Side-chain replacements in a minibinder for molybdopterin-guanine dinucleotide biosynthesis protein B

The starting design is a 63-residue helical minibinder that rests against molybdopterin-guanine dinucleotide biosynthesis protein B from Salimicrobium. All structures and binding outcomes here come from a model, and none has been measured.

Target sequence: MGNPRTLQVVGFRKCGKTTLMNSLVSLATEEGATVVTIKHHGHPSPLILPDEDTDSMQHFRAGADTSIVYGNGVMQMHERCEEEGALSHMYEEAVKRNPDYIFIEGFKQASFPKIVLWRQEEDKRKLMALPQVYMVKEAGLVHEKEEVRRWWEEWIRDTK

Starting binder: MTEFERRLEEIRQALLAAIERGDEEEYKRLDREANAVFRANGRSDLEFAMWMLPFADKQDARQ

Co-folded model of the target and the binder:
Amino acid sequence: MGNPRTLQVVGFRKCGKTTLMNSLVSLATEEGATVVTIKHHGHPSPLILPDEDTDSMQHFRAGADTSIVYGNGVMQMHERCEEEGALSHMYEEAVKRNPDYIFIEGFKQASFPKIVLWRQEEDKRKLMALPQVYMVKEAGLVHEKEEVRRWWEEWIRDTK
Amino acid sequence: MTEFERRLEEIRQALLAAIERGDEEEYKRLDREANAVFRANGRSDLEFAMWMLPFADKQDARQ
Repeated sequence: MGNPRTLQVVGFRKCGKTTLMNSLVSLATEEGATVVTIKHHGHPSPLILPDEDTDSMQHFRAGADTSIVYGNGVMQMHERCEEEGALSHMYEEAVKRNPDYIFIEGFKQASFPKIVLWRQEEDKRKLMALPQVYMVKEAGLVHEKEEVRRWWEEWIRDTK
Repeated sequence: MTEFERRLEEIRQALLAAIERGDEEEYKRLDREANAVFRANGRSDLEFAMWMLPFADKQDARQ
């Protein structure tokens, strides 16, 4: 059993990270692969939790350490997690699910291969200074399906 | 203790020191050095990346 193939997508706000992440998931599941995604809230503000209308969110806001709800083939979980060690914890949880792929949006300082999305030249230089930069792409290209498929195919070839 | 383990322990201490003082240039240099040590010892890049995770967590928390 092989290790999951892990790829990060990084970039500044509104550079198309989510668009590329969704494309990577689609390309992987098109091949029948299993995927876990991890996302970092990249702003200094706190993560905005969902509306308190759900019973599960009410339990969590009342102080539950973990709240789980299941319905219609979907499980939703909220868990309190310390800021320090968050990526380590989330990655360990992802590995336990034995996926074929793990795609990570953000966590710029982690040492997985990363696709850097840039919009401004000054930002490009900063992003290229991150650890383990694998590809550097202009942000607008995430909307070009054939470009993204080529990036995917190149990465698959390099990691098989 | 193997030479591999000794080298990684040295890098670990240097990483913790670089994180403590906010030295981002040294952090990147040590990331590259650790990767090279893993590769020189026949270890996968995934094993290297997982070894780095605790340091990445600490580095992000300081930001």

The binder's third helix makes most of the contact. Its L46, M50 and L53 lie against target Y91, its D57 hydrogen-bonds to target L87 and S88, and its K58 forms a salt bridge with target E84. The same helix runs along the target loop from Q109 to F112. From the second helix, K28 and D31 reach toward target A129, P131 and Q132.

Each candidate is built from and compared with the best design so far, called the template. Replacement positions always refer to the binder.

Candidate 1. L to K at position 53 is predicted to impair binding severely. The leucine nestles among target L87, S88, Y91 and F112, whereas with lysine the model finds no reliable placement for the binder. This largely hydrophobic patch probably cannot accommodate a charge.

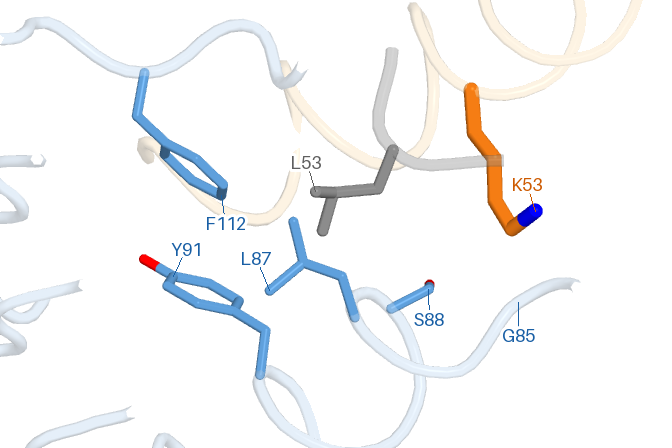
L to K at position 53 near target L87, S88, Y91 and F112, with the old side chain gray, the new one orange and target residues blue. These views use one predicted model apiece and draw its polar contacts as dashes; some don't hold up in repeat predictions, and the text doesn't count them.

Candidate 2. With P to Q at position 54, predicted binding is weaker. The proline only grazes target S88, and glutamine makes no consistent contact. Binder D57, however, loses its contact with target G85 and its hydrogen bond to S88, which suggests an indirect effect through the shape of the helix.

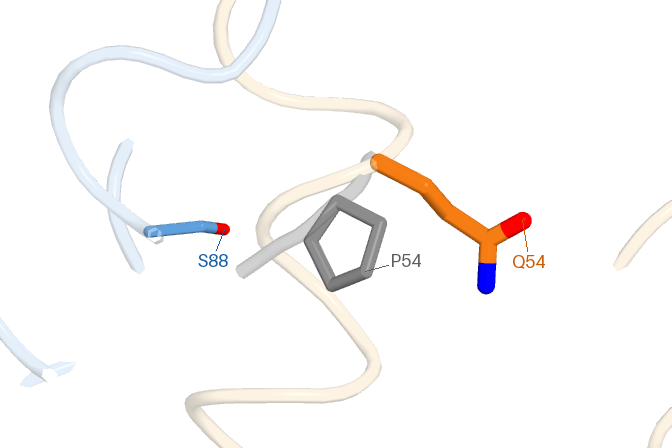
P to Q at position 54, beside target S88.

Candidate 3. L to Q at position 46 gives a better predicted binder and becomes the template. Leucine touches target N3 and Y91, while glutamine touches N3 and P4. An amide may suit the polar surroundings of N3, but the contacts do not fully explain the gain, especially as binder D57 loses its hydrogen bond to target S88.

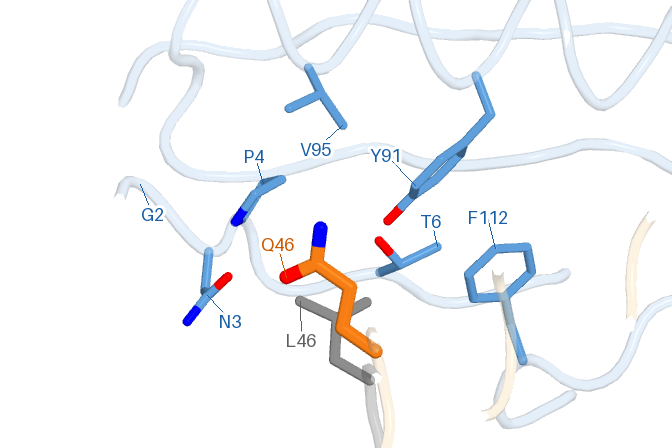
L to Q at position 46, with target N3, P4 and Y91 nearby.

Candidate 4. M to N at position 52 is predicted to be very harmful. Methionine lies against target S111, and with asparagine no dependable complex emerges. The shorter, polar side chain may fail to cover the loop, and asparagine is also a poorer helix former.

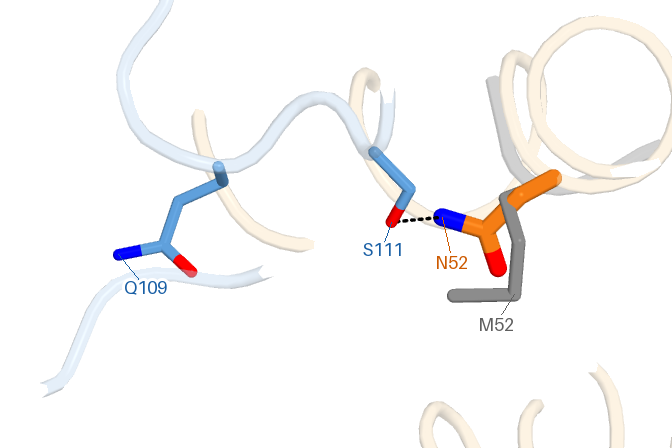
M to N at position 52, next to target Q109 and S111.

Candidate 5. After P to L at position 54, the binder is far less likely to bind, by the model. Leucine gives up the proline's faint contact with target S88 and finds no lasting partner. Binder D57 gains a hydrogen bond to the backbone of target A86, while binder A49 leaves target S111. As with glutamine, the helix seems to sit differently without proline.

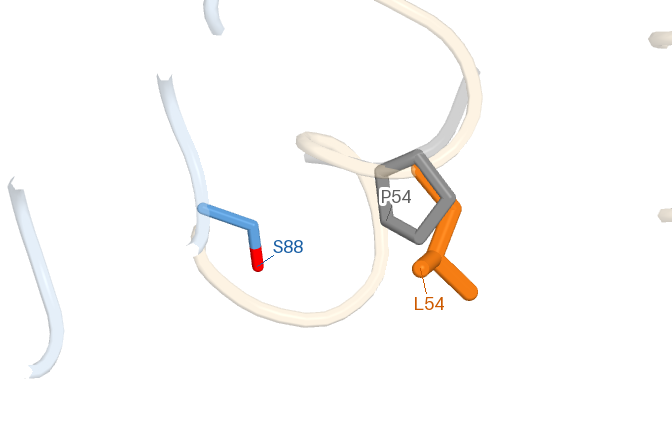
P to L at position 54, shown with target S88.

Candidate 6. Together, Q to Y at position 46 and Q to M at position 59 are predicted to improve binding, and both enter the template. Tyrosine keeps target N3 and P4 and adds Y91, a plausible partner for an aromatic ring. Methionine touches target Q109, as glutamine did. Elsewhere, binder Y27 gains a hydrogen bond to the backbone of target Q109, and binder D57 moves its backbone partner from target G85 to L87. Neither replacement can be credited alone.

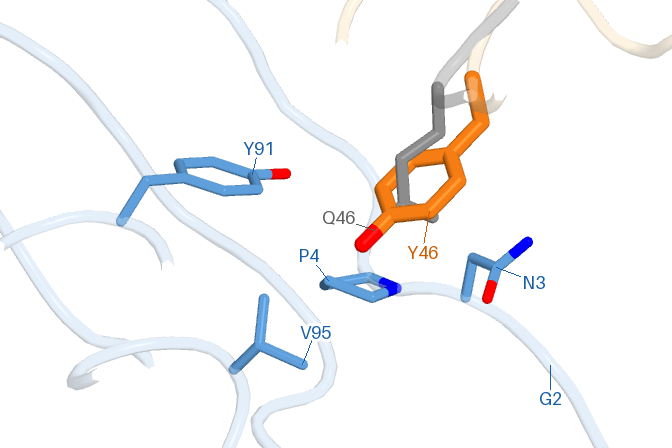
Q to Y at position 46, among target N3, P4, Y91 and V95.

Candidate 7. Q to K at position 63 is predicted to be harmless but no help, so the template stands. Neither residue holds a contact with the target from the binder's tail, which probably explains why the added charge matters so little.

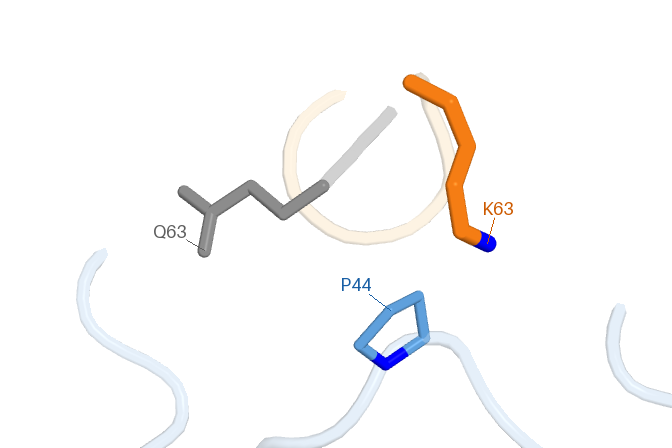
Q to K at position 63 with target P44, the old binder superimposed on the new pose.

Candidate 8. Y to F at position 27 makes a much poorer predicted binder. Tyrosine rests against target Q109 and hydrogen-bonds to its backbone, whereas phenylalanine only brushes it. Binder K28 also loses its hold on target M128 and L130, and binder L53 loses target F112. The residues differ only by a hydroxyl, so that group appears to help position the wider interface.

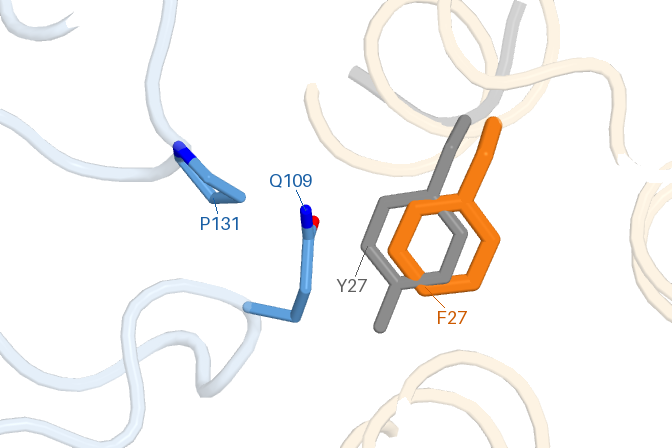
Y to F at position 27, beside target Q109 and P131.

Candidate 9. Predicted binding is much weaker with A to V at position 56. Alanine fits against target Q109 and A110, but valine leaves the model unable to dock the binder with confidence. There is probably too little room here for a branched side chain.

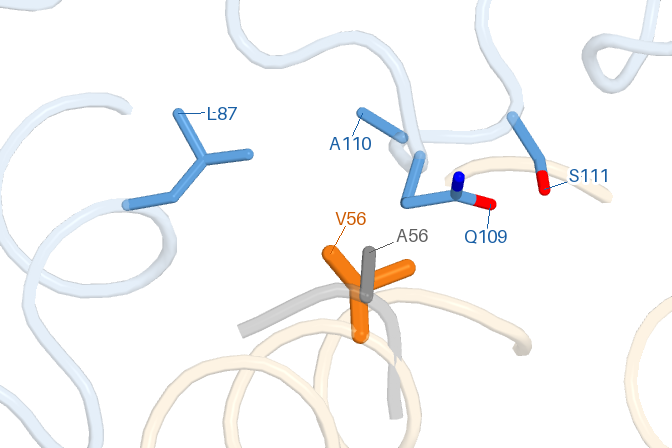
A to V at position 56, near target L87, Q109, A110 and S111.

Candidate 10. Combining D to E at position 31 with Y to W at position 46 is predicted to impair binding. Glutamate keeps the hydrogen bonds to target S111 and Q132 and lies more extensively against both. Tryptophan loses target P4 but adds a hydrogen bond to Y91, and binder K28 gains one to the backbone of target A129. These mostly favorable-looking changes do not explain the result, and either replacement could be responsible.

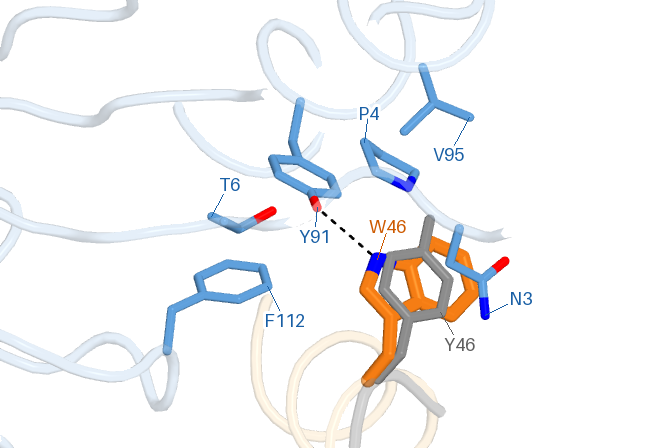
Y to W at position 46, with target N3, P4, Y91 and V95.

Candidate 11. E to Q at position 24 is predicted to be helpful and is carried into the template. Glutamate scarcely meets target Q109. Glutamine hydrogen-bonds to it and to the backbone of target A129, and also rests against A129. Unlike a carboxylate, an amide can donate hydrogen bonds, which likely lets it link these parts of the target. Binder Y46 loses target P4 along the way.

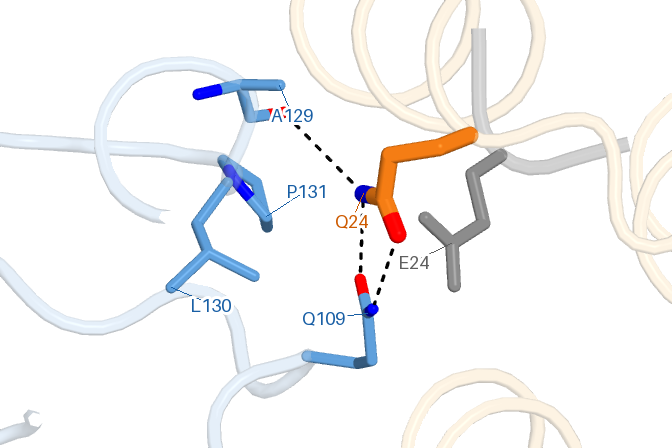
E to Q at position 24, near target Q109, A129, L130 and P131.

Candidate 12. F to H at position 48 leaves predicted binding about the same, and the template keeps phenylalanine. Its ring lies against target S111, while histidine only skims S111 and Q132. That contact apparently contributes little.

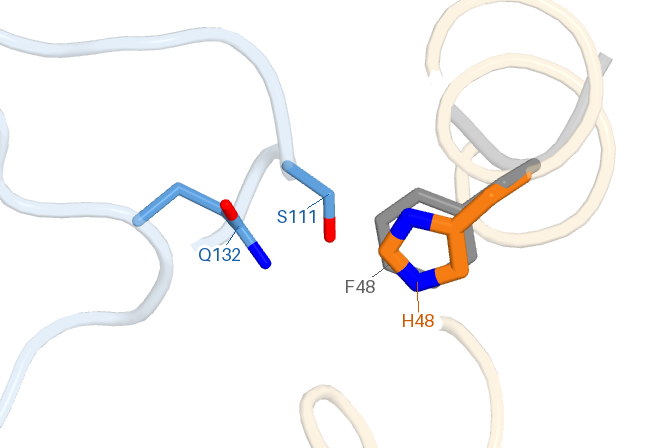
F to H at position 48, alongside target S111 and Q132.

Candidate 13. Pairing N to L at position 35 with D to E at position 60 makes no real difference to predicted binding, and neither is kept. Both residues at position 35 merely graze target Q132. Glutamate preserves the aspartate's contacts with target F107 and Q109 and adds a hydrogen bond to the backbone of K108, while binder Y46 regains target P4. The extra contacts bring no net benefit in this pair.

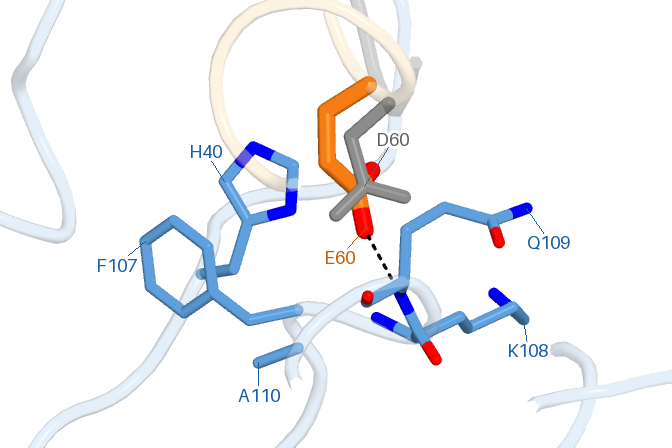
D to E at position 60, next to target F107, K108 and Q109.

Candidate 14. P to S at position 54 yields a poorer predicted binder. Serine has no persistent target contact, where proline brushed S88. Binder Y46 moves from target N3 to V95, and binder M50 picks up target S88 and E92. Binder D31 loses its hydrogen bond to target Q132, and binder D57 leaves target G85. With small, polar and hydrophobic substitutes all faring worse, proline's effect on the backbone is the likeliest explanation.

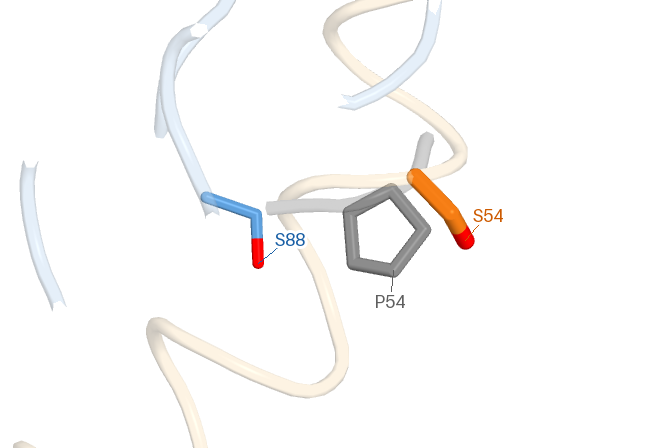
P to S at position 54, with target S88.

Candidate 15. With Q to N at position 24, the design is less likely to bind, by the model. Glutamine's hydrogen bonds to target Q109 and A129 disappear, leaving only a slight touch on Q109. Binder D60 also loses target F107, though binder Y46 recovers target P4. Asparagine has the same amide but is one carbon shorter, so the position seems to need both hydrogen-bond donation and reach.

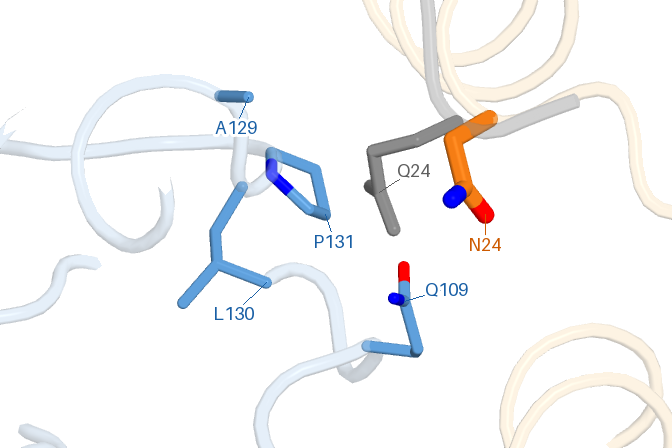
Q to N at position 24, shown with target Q109 and A129.

Candidate 16. K to L at position 28 is predicted to be harmful. Lysine lies along target A129 and L130 and hydrogen-bonds to the backbone of M128. Leucine touches A129 and P131 but has no side-chain donor, a likely cause of the setback. Binder D60 also loses target F107 and its hydrogen bond to the Q109 backbone.

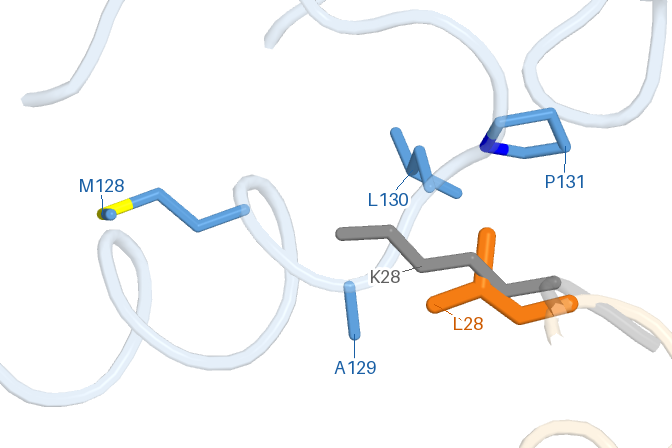
K to L at position 28, against target M128, A129, L130 and P131.

Candidate 17. Predicted binding weakens with D to I at position 45. Aspartate has no regular partner on the target, while isoleucine reaches target P113. Meanwhile, binder Y46 leaves target Y91 and picks up R5 and T6, and binder D57 loses its hydrogen bond to the backbone of target L87. The new hydrophobic contact may draw the helix away from a better position.

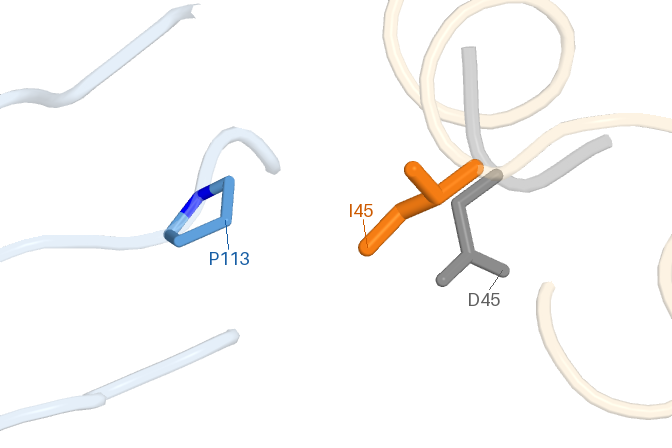
D to I at position 45, beside target P113.

The best design overall is candidate 11, a far better predicted binder than the start, with a confidently modelled interface. It carries E to Q at position 24, L to Y at position 46 (by way of Q), and Q to M at position 59.

Final binder: MTEFERRLEEIRQALLAAIERGDQEEYKRLDREANAVFRANGRSDYEFAMWMLPFADKMDARQ

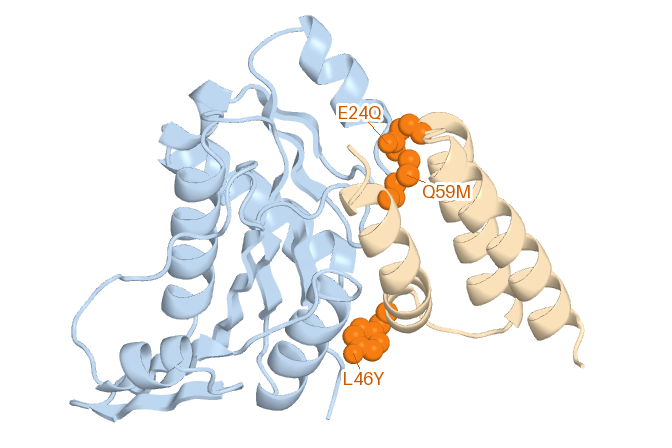
The final complex, with the target pale blue, the binder pale orange and side chains that differ from the start as orange spheres.

On the binder's third helix, the predictions favor a hydrophobic L53 against target L87, Y91 and F112, a long, nonpolar M52 over target S111, and a small A56 against target Q109 and A110. They also favor proline at position 54, although it hardly touches the target. Y46 beside target N3 and Y91 belongs to the best combination, but its benefit is never separated from that of M59. Binder D57 and K58 supply polar contacts to target E84, L87 and S88, though neither is tested by replacement.

On the second helix, the predictions favor hydrogen-bond donors long enough to reach the target backbone: Q24 to target A129, Y27 to target Q109, and K28 to target M128. Binder positions 48 and 63 tolerate the replacements tried, as do 35 and 60 when changed together. The model argues against a charge at position 53, a short polar residue at 52, extra bulk at 56, isoleucine at 45, enlarging 31 and 46 together, and losing the proline or any of those donors.